# Tuning an antibody against a cobra phospholipase A2

The target is acidic phospholipase A2 5 from Naja sagittifera: NTYQFRNMIQCTVPSRSWWDFADYGCYCGCGSGTPVDDLDRCCQVHCNCYRQAGEISGCRPKFKTYTYECSGGTLTCKGDNNACAASSCDCDRLAAICFAGAPYNDNNYNIDLKARCN

The starting antibody Fv, numbered sequentially along each chain (H: marks heavy, L: marks light, and target residues have no prefix): VH: QVQLQQSGPRLVRPSQTLSLTCAISGDSVSKALKIDSWIRQSPSRGLEWLGRTYKGRSWEDDYAVSVKSRITVNPDTSRNQFTLQLNSVTPEDTALYYCARTDHRPGQRSLTFDYWGQGTLVTVSS VL: QSALTQPASVSGSPGQSITISCTGTSSDVRGVNYVSWYQQHPDKAPKVLLYEVSKRPSGVSSRFSGSKSGNTASLTISGLQAEDQADYHCSSEVNGISDVFGGGTKLTVL

Co-folded model of the target and the binder:
């Protein structure tokens, strides 16, 4: 769920708060347009991942509680997740890893969506 | 400069809904990633964060687990306010209630409660 | 998950240095690494003294300093003054959801 995703981000990007990713580019908090940078592309992939997972009957990826572990620098989705939980967890896991490898540009925080995300 | 002004009743009966209002001046309640919270204080529990509302891409809220089933925090953009509603109150909800605002900036690794209302002492009794 | 533990009270004489501890648990990913400190005088709202362990907002005296070691964050007040008599609270974010406060420490200036 969203709270688990916040903890994943803080585990893989300990130098920042999850708040830094709450309103970034065109896709971090999902949206449209051309991604503004690599971090925004991570968010675009995450948004698409949620859309695909939501095709599972009754699956709400943003709200689905799953089981995971972040230990020794390794982020793992556990094996006792059902199909919805496994997909939701993997969406969040891959995004948190992607965020860790992407440069952060302060100028892309809280941008004008109307002007830049057509 | 940002100021928070609280209003609401000081006495609420058990089983009723506690409703408090926090008016914001000097800034907008809908300003992106300005986080507005309710915090209460009692001798037995100290300071206790209850919940928040904020505008990311859409309005979001987060609530403390202890009150999640009973609490709602709502923005009111037309009056530049936010409200607390706490349902089904008991005497355990007697406390000094504060509203507070966090001004998040990118790169800041922890949130702080930067602006506080004046506090409203609410007593829950028959 | 994590509780923040503070001593209930501390005391000191004018001119001395005192330290207030805030101890979390090792199970929280953030632990005490991003603790904030608040000062609260009687009948007033809390005020930010420190954030991210040791950073001071504008207008906060350099007599207030912060540090951490292991799972314990510390607020140190040097050159203790009568107006420092107040309650002191530490706080941290837990589990990506809630802000948690320590139980508070009453500082008495003798």
């Amino acid at each position: 769920n969203t709270y688990q995703f916040r903890n994943m981000i803080q585990c893989t990007v300990p130098s920042r708060s999850w708040w830094d990713f709450a309103d970034y580019g065109c896709y971090c908090g999902c949206g449209s347009g051309t991604p503004v940078d690599d971090l925004d592309r991570c968010c675009q992939v995450h948004c698409n991942c949620y859309r695909q997972a939501g095709e599972i009957s009754g699956c709400r990826p943003k709200f689905k509680t799953y089981t995971y572990e972040c230990s020794g620098g390794t982020l793992t989705c556990k094996g006792d997740n059902n199909a919805c939980a496994a997909s939701s967890c993997d969406c969040d896991r891959l995004a948190a890893i992607c965020f860790a490898g992407a440069p952060y540009n302060d100028n892309n925080y809280n941008i004008d969506l109307k002007a830049r995300c057509n | 400069q940002v100021q928070l002004q609280q209003s609401g009743p000081r006495l609420v009966r058990p089983s009723q809904t506690l409703s408090l209002t926090c008016a914001i001046s000097g800034d907008s309640v809908s300003k992106a990633l300005k986080i507005d919270s309710w915090i209460r204080q009692s001798p037995s529990r100290g300071l206790e964060w209850l919940g928040r509302t904020y505008k990311g891409r859409s309005w979001e809220d987060d609530y403390a687990v202890s009150v999640k089933s009973r609490i709602t925090v709502n923005p009111d953009t037309s009056r530049n306010q936010f409200t607390l509603q706490l349902n089904s109150v008991t005497p355990e909800d007697t406390a000094l209630y504060y509203c507070a605002r966090t001004d998040h900036r990118p790169g800041q690794r922890s949130l702080t409660f930067d602006y506080w209302g004046q506090g409203t002492l609410v007593t829950v009794s028959s | 998950q994590s509780a923040l533990t503070q001593p209930a009270s501390v005391s000191g004489s004018p001119g001395q240095s005192i330290t207030i501890s805030c101890t979390g648990t090792s199970s929280d990913v953030r632990g005490v690494n991003y603790v904030s400190w608040y000062q609260q005088h009687p009948d007033k709202a809390p005020k930010v003294l420190l954030y991210e362990v040791s950073k001071r907002p504008s207008g906060v005296s350099s007599r207030f300093s912060g540090s951490k070691s292991g799972n314990t964050a510390s607020l140190t007040i040097s050159g203790l003054q009568a107006e420092d008599q107040a309650d002191y609270h530490c706080s941290s974010e837990v589990n990506g959801i809630s802000d948690v406060f320590g139980g508070g420490t009453k500082l008495t200036v003798l």

Every structure and every change in binding here comes from computation, not measurement.

## 1. H:P106F, L:G96S and L:I97M

Which better describes this triple mutant: a stronger binder than our reference, the starting antibody, or a weaker one? A weaker one, by prediction.

In CDR-H3, H:P106 rests against Y109, and phenylalanine also reaches D20, Y104 and D106. In CDR-L3, L:S96 hydrogen-bonds to R6 but gives up glycine's backbone bonds to R6 and N7, while L:M97 stays against Y3. Elsewhere, H:R52 and H:Y54 come away from W19, which may outweigh the gains.

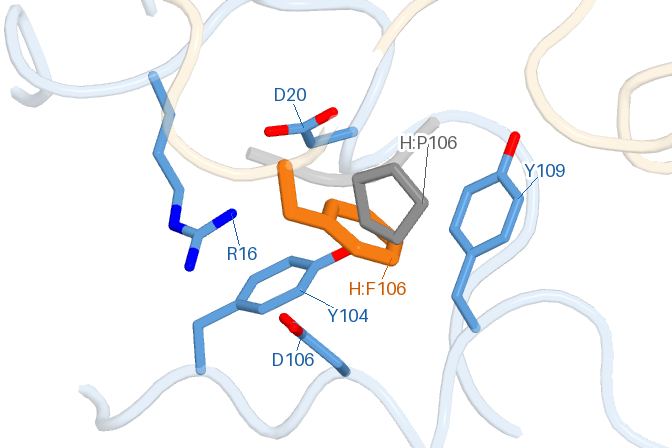
H:P106F near D20, Y104, D106 and Y109, with the old side chain gray, the new one orange and target residues blue. These views use one predicted model apiece and draw its polar contacts as dashes; a bond that most other predictions lack is treated as absent in the text.

## 2. H:A32S, H:L33S and H:G56A

Would we regret ordering these mutations? No, predicted binding improves, and this design becomes the reference.

In CDR-H1, H:A32 only grazes D23 and N110, whereas serine's hydroxyl can hydrogen-bond to both. H:S33 keeps leucine's contact with Y109 but leaves D23, and in CDR-H2, H:A56 begins to brush A22 and D23. Polar company plausibly suits the charged D23, though no mutation can take sole credit.

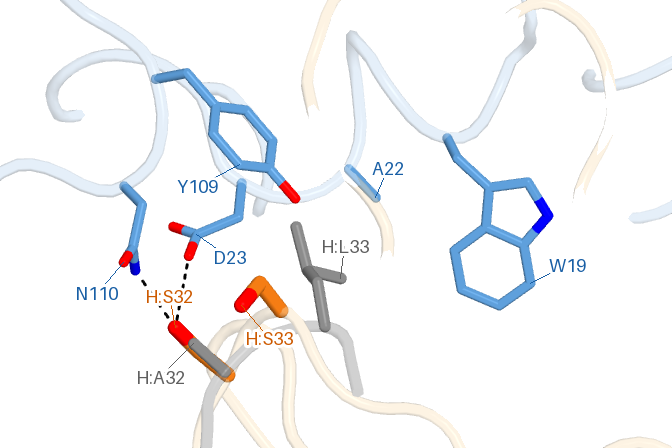
H:L33S and H:A32S beside D23, Y109 and N110.

## 3. H:S32A, H:A56G and L:I97E

Is binding diminished in this variant? Yes, it is predicted to be.

The two reversions remove serine's bonds to D23 and N110 and alanine's light touch on A22 and D23. L:E97 still lies against Y3, but puts a charge where isoleucine offers a nonpolar surface. Either effect could contribute.

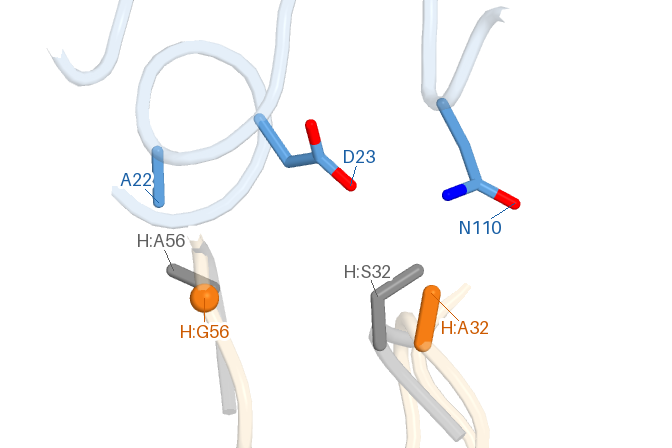
H:S32A and H:A56G with A22, D23 and N110.

## 4. H:A56D and L:E93F

Would this pair bind more weakly than the reference, or more strongly? Far more weakly, the prediction says.

H:D56 settles against A22, bringing an acid near the acidic D23. In CDR-L3, L:F93 trades glutamate's hydrogen bond to W18 for nonpolar contact, and L:N95 loses its backbone bond to N7. Repulsion and lost hydrogen bonds are both reasonable suspects.

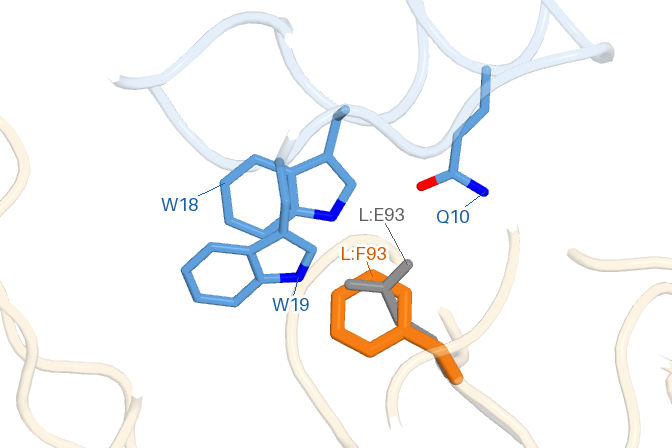
L:E93F beside Q10, W18 and W19.

## 5. H:R57N, L:R30T and L:I97F

Do these mutations make a stronger binder or a weaker one? A weaker one, as modelled.

H:R57 in CDR-H2 forms a salt bridge with D23 and hydrogen-bonds to the loop backbone at Y24, G25, C26, C28 and G29. Short, neutral asparagine engages only G29 and C30, probably a costly exchange. In CDR-L1, L:T30 also drops arginine's bond to Q10, while L:F97 maintains contact with Y3.

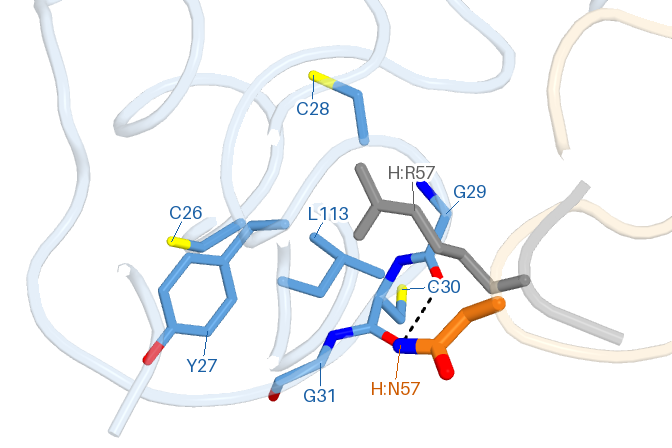
H:R57N near C28, G29, C30 and L113.

## 6. H:R57M, H:Q108Y and H:L111M

Is this an order we would regret? Probably; predicted binding looks worse, though with some doubt.

Methionine lies along C26, C28, G29 and L113 but cannot supply arginine's salt bridge or backbone bonds, and H:S32 loses its bond to D23 too. In CDR-H3, H:Y108 skims S17 and D20 as glutamine does, and H:M111 takes over leucine's contact with W19. The missing polar contacts seem the likeliest cost.

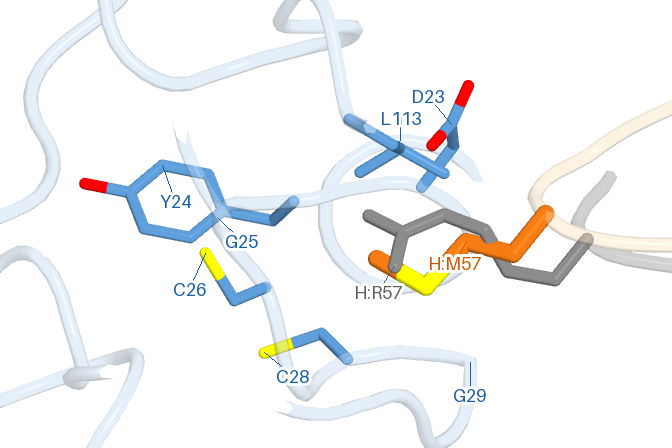
H:R57M with D23, C26, C28, G29 and L113.

## 7. H:R57M, H:E60W and L:I97V

Does binding suffer with this combination? Yes, computed binding falls.

Methionine again sacrifices arginine's polar bonds. In CDR-H2, H:W60 leans on K62 where glutamate makes a salt bridge, and L:V97 remains against Y3. Nonpolar contact appears a poor substitute for these charge pairs.

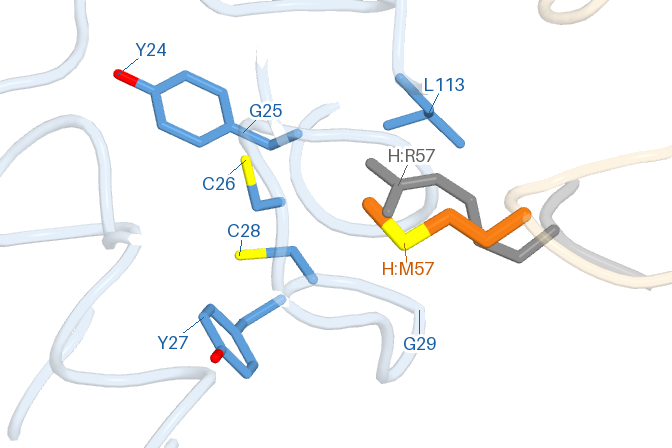
H:R57M alongside C26, Y27, C28, G29 and L113.

## 8. H:P106V and L:E93T

Would this variant bind more weakly or more strongly? Probably neither; the predictions are roughly equal, and the reference stays.

Compact valine preserves proline's contacts with Y104, D106 and Y109. L:T93 loses the hydrogen bond to W18, while L:R30 gains bonds to the backbone of P14 and R16. The W18 bond may be dispensable, or its loss may be offset.

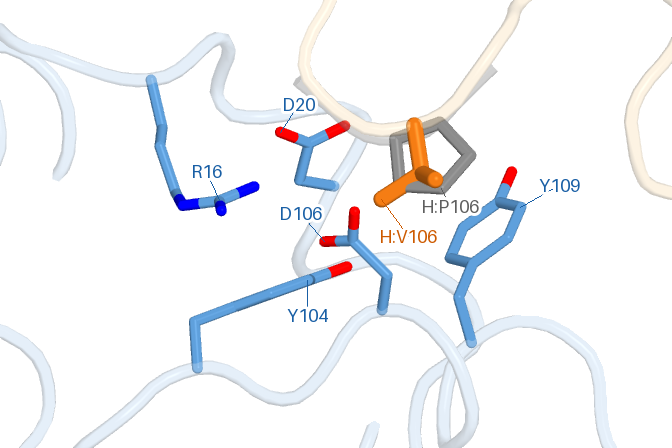
H:P106V facing Y104, D106 and Y109.

## 9. H:G107E and L:G96D

Is this a stronger binder than the reference, or a weaker one? A much weaker one, by prediction.

Both glycines bond through their backbones, H:G107 to D20 and L:G96 to R6 and N7, and those bonds vanish. H:E107 sits near the like-charged D106, while L:D96 presses against R6, Q10 and W18, hydrogen-bonding to the last. The new contacts apparently cannot repay the lost bonds and added repulsion.

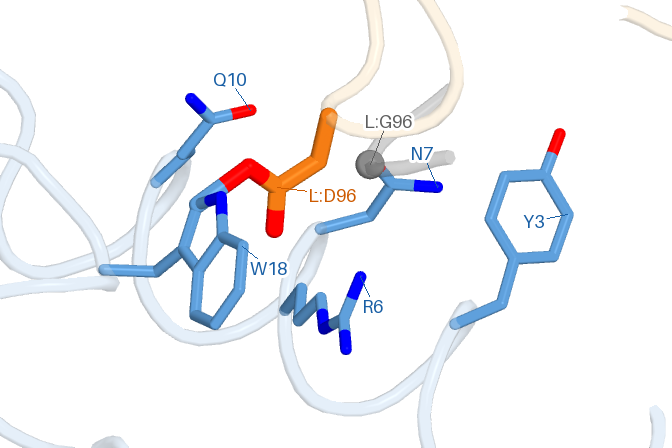
L:G96D among R6, N7, Q10 and W18.

## 10. H:R57K, H:R109Q and L:G96A

Would we be sorry to have ordered this design? No, it is expected to bind better, and it becomes the reference.

Lysine keeps the D23 salt bridge and the backbone bonds to Y24, G25 and C28. In CDR-H3, H:Q109 retains arginine's bond to the S15 backbone and now rests against R16, where shedding a positive charge may help. L:A96 loses the bond to N7 but keeps the one to R6 and nestles against that residue. We cannot separate the three contributions.

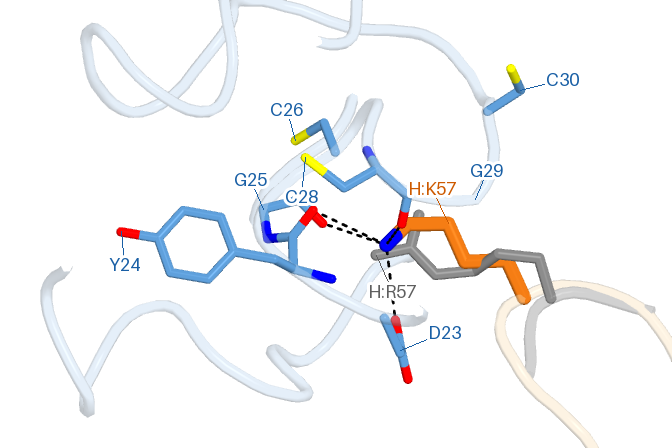
H:R57K with D23, Y24, G25 and C28.

## 11. L:V32I and L:S54T

Is binding diminished by this pair? No, predicted binding is about the same, and we keep the reference.

These conservative mutations lie in CDR-L1 and CDR-L2. Neither position has a lasting contact with the target before or after, which fits the result.

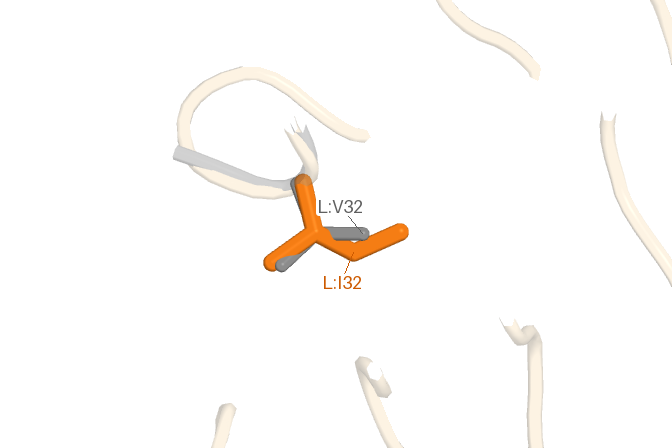
L:V32I, with no target residue near enough to draw.

## 12. H:T102S and H:T112I

Should we expect weaker or stronger binding from these mutations? Slightly stronger, according to the prediction, so both join the reference.

Neither CDR-H3 position steadily touches the target in either form, and the framework residue H:D62 loses its hydrogen bond to Y3. The contacts do not explain the gain; an effect on loop shape is one possibility.

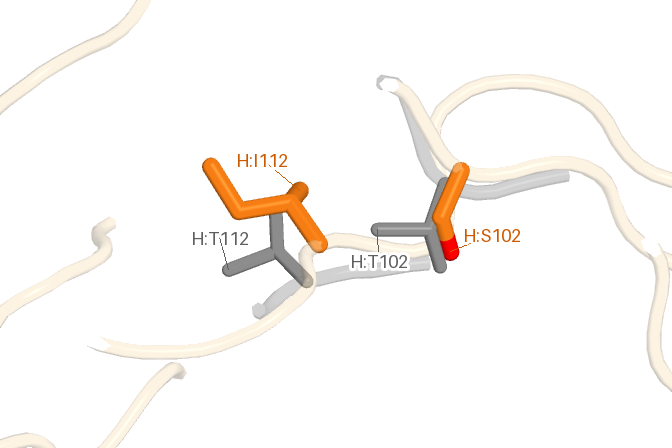
H:T102S and H:T112I, with no target residue close enough to show.

## 13. H:K57T and H:Q108H

Which describes this design, a stronger binder or a weaker one? A weaker one, as computed.

Threonine reaches only G29, giving up lysine's salt bridge to D23 and its bonds to Y24, G25 and C28. H:H108, like glutamine, scarcely meets S17 and D20. That points toward the loss of the long, positive side chain.

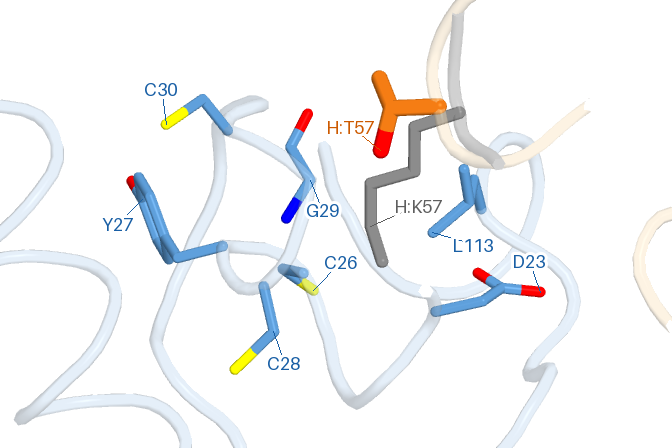
H:K57T near D23, C28, G29 and L113.

## 14. H:S32H, H:G107Y and L:N95Q

Would ordering this trio be a cause for regret? Probably; modelled binding gets worse.

H:S32 bonds only to N110 in this reference, and histidine adds D23. H:Y107 keeps the backbone bond to D20 and meets R16, while L:Q95 preserves the backbone bond to N7. H:P106 slips off Y104, perhaps because of the bulk next door, but the contacts give no clear explanation.

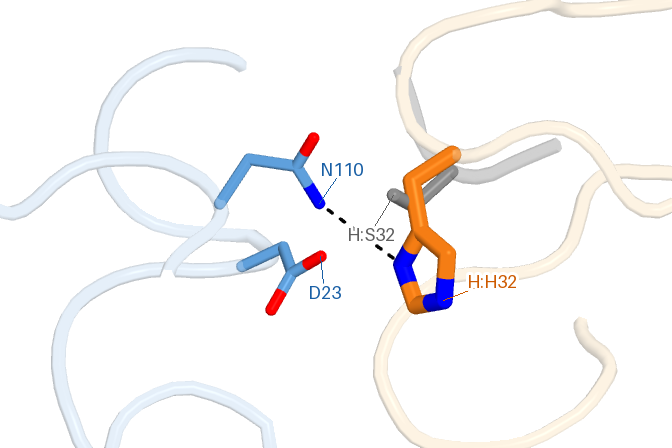
H:S32H beside D23 and N110.

## 15. H:A56T, H:H104R and H:P106Y

Is binding diminished with these mutations? Yes, and the predicted drop is large.

H:T56 extends alanine's contact from A22 to D23. H:R104 stays against W19 and bonds to Y109 but loses histidine's bond to D20. H:Y106 abandons proline's seat on Y104, D106 and Y109, and H:G107 also lets go of D20. The larger side chains seem to displace CDR-H3.

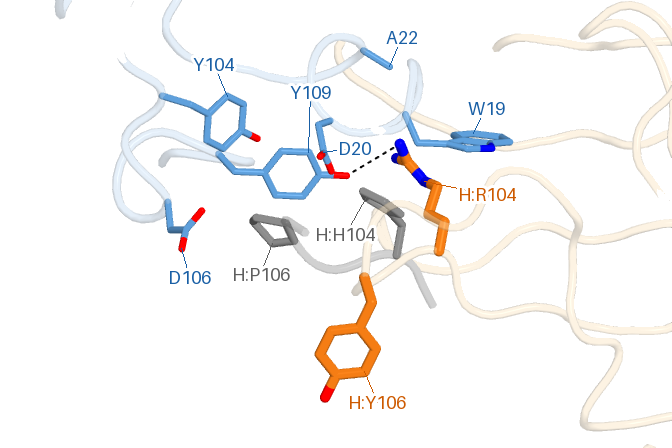
H:H104R and H:P106Y with W19, D20, Y104, D106 and Y109.

## What does this target want?

Design 12 is the best overall, predicted to bind far better than the start. It carries H:A32S, H:L33S, H:G56A, H:R57K, H:T102S, H:R109Q, H:T112I and L:G96A.

Its sequence: VH: QVQLQQSGPRLVRPSQTLSLTCAISGDSVSKSSKIDSWIRQSPSRGLEWLGRTYKAKSWEDDYAVSVKSRITVNPDTSRNQFTLQLNSVTPEDTALYYCARSDHRPGQQSLIFDYWGQGTLVTVSS VL: QSALTQPASVSGSPGQSITISCTGTSSDVRGVNYVSWYQQHPDKAPKVLLYEVSKRPSGVSSRFSGSKSGNTASLTISGLQAEDQADYHCSSEVNAISDVFGGGTKLTVL

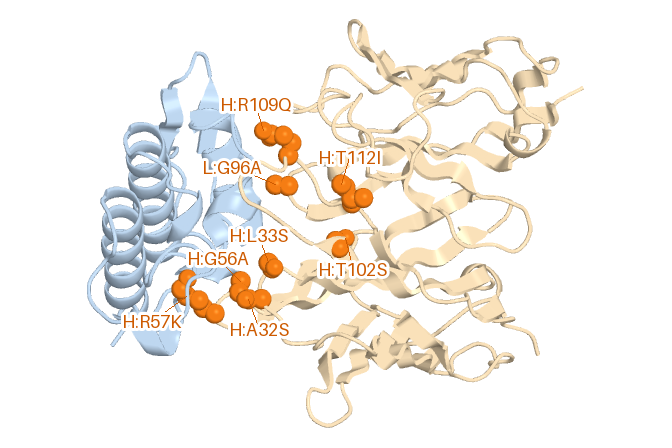
The final complex, with the target pale blue, the binder pale orange and side chains that differ from the start as orange spheres.

The predictions most consistently favor a long, positive side chain at H:57, pairing with D23 and bonding to the adjoining loop backbone. They also favor small residues: serines at H:32 and H:33, alanines at H:56 and L:96, proline or valine at H:106, and glycine at H:107. Neutral glutamine at H:109 appears to suit R16.

The best design surrounds W19 with H:I35, H:R52, H:Y54, H:H104 and H:L111, and holds D20 through H:H104 and the H:G107 backbone. It pairs the acids H:E60 and H:D62 with K62 and R6, respectively, and sets nonpolar L:I97 against Y3.

The predictions discourage neutral residues at H:57, acids at H:56, H:107 or L:96, and aromatic bulk at H:106 or H:107. Because the mutations always come in groups, each of these preferences remains an inference.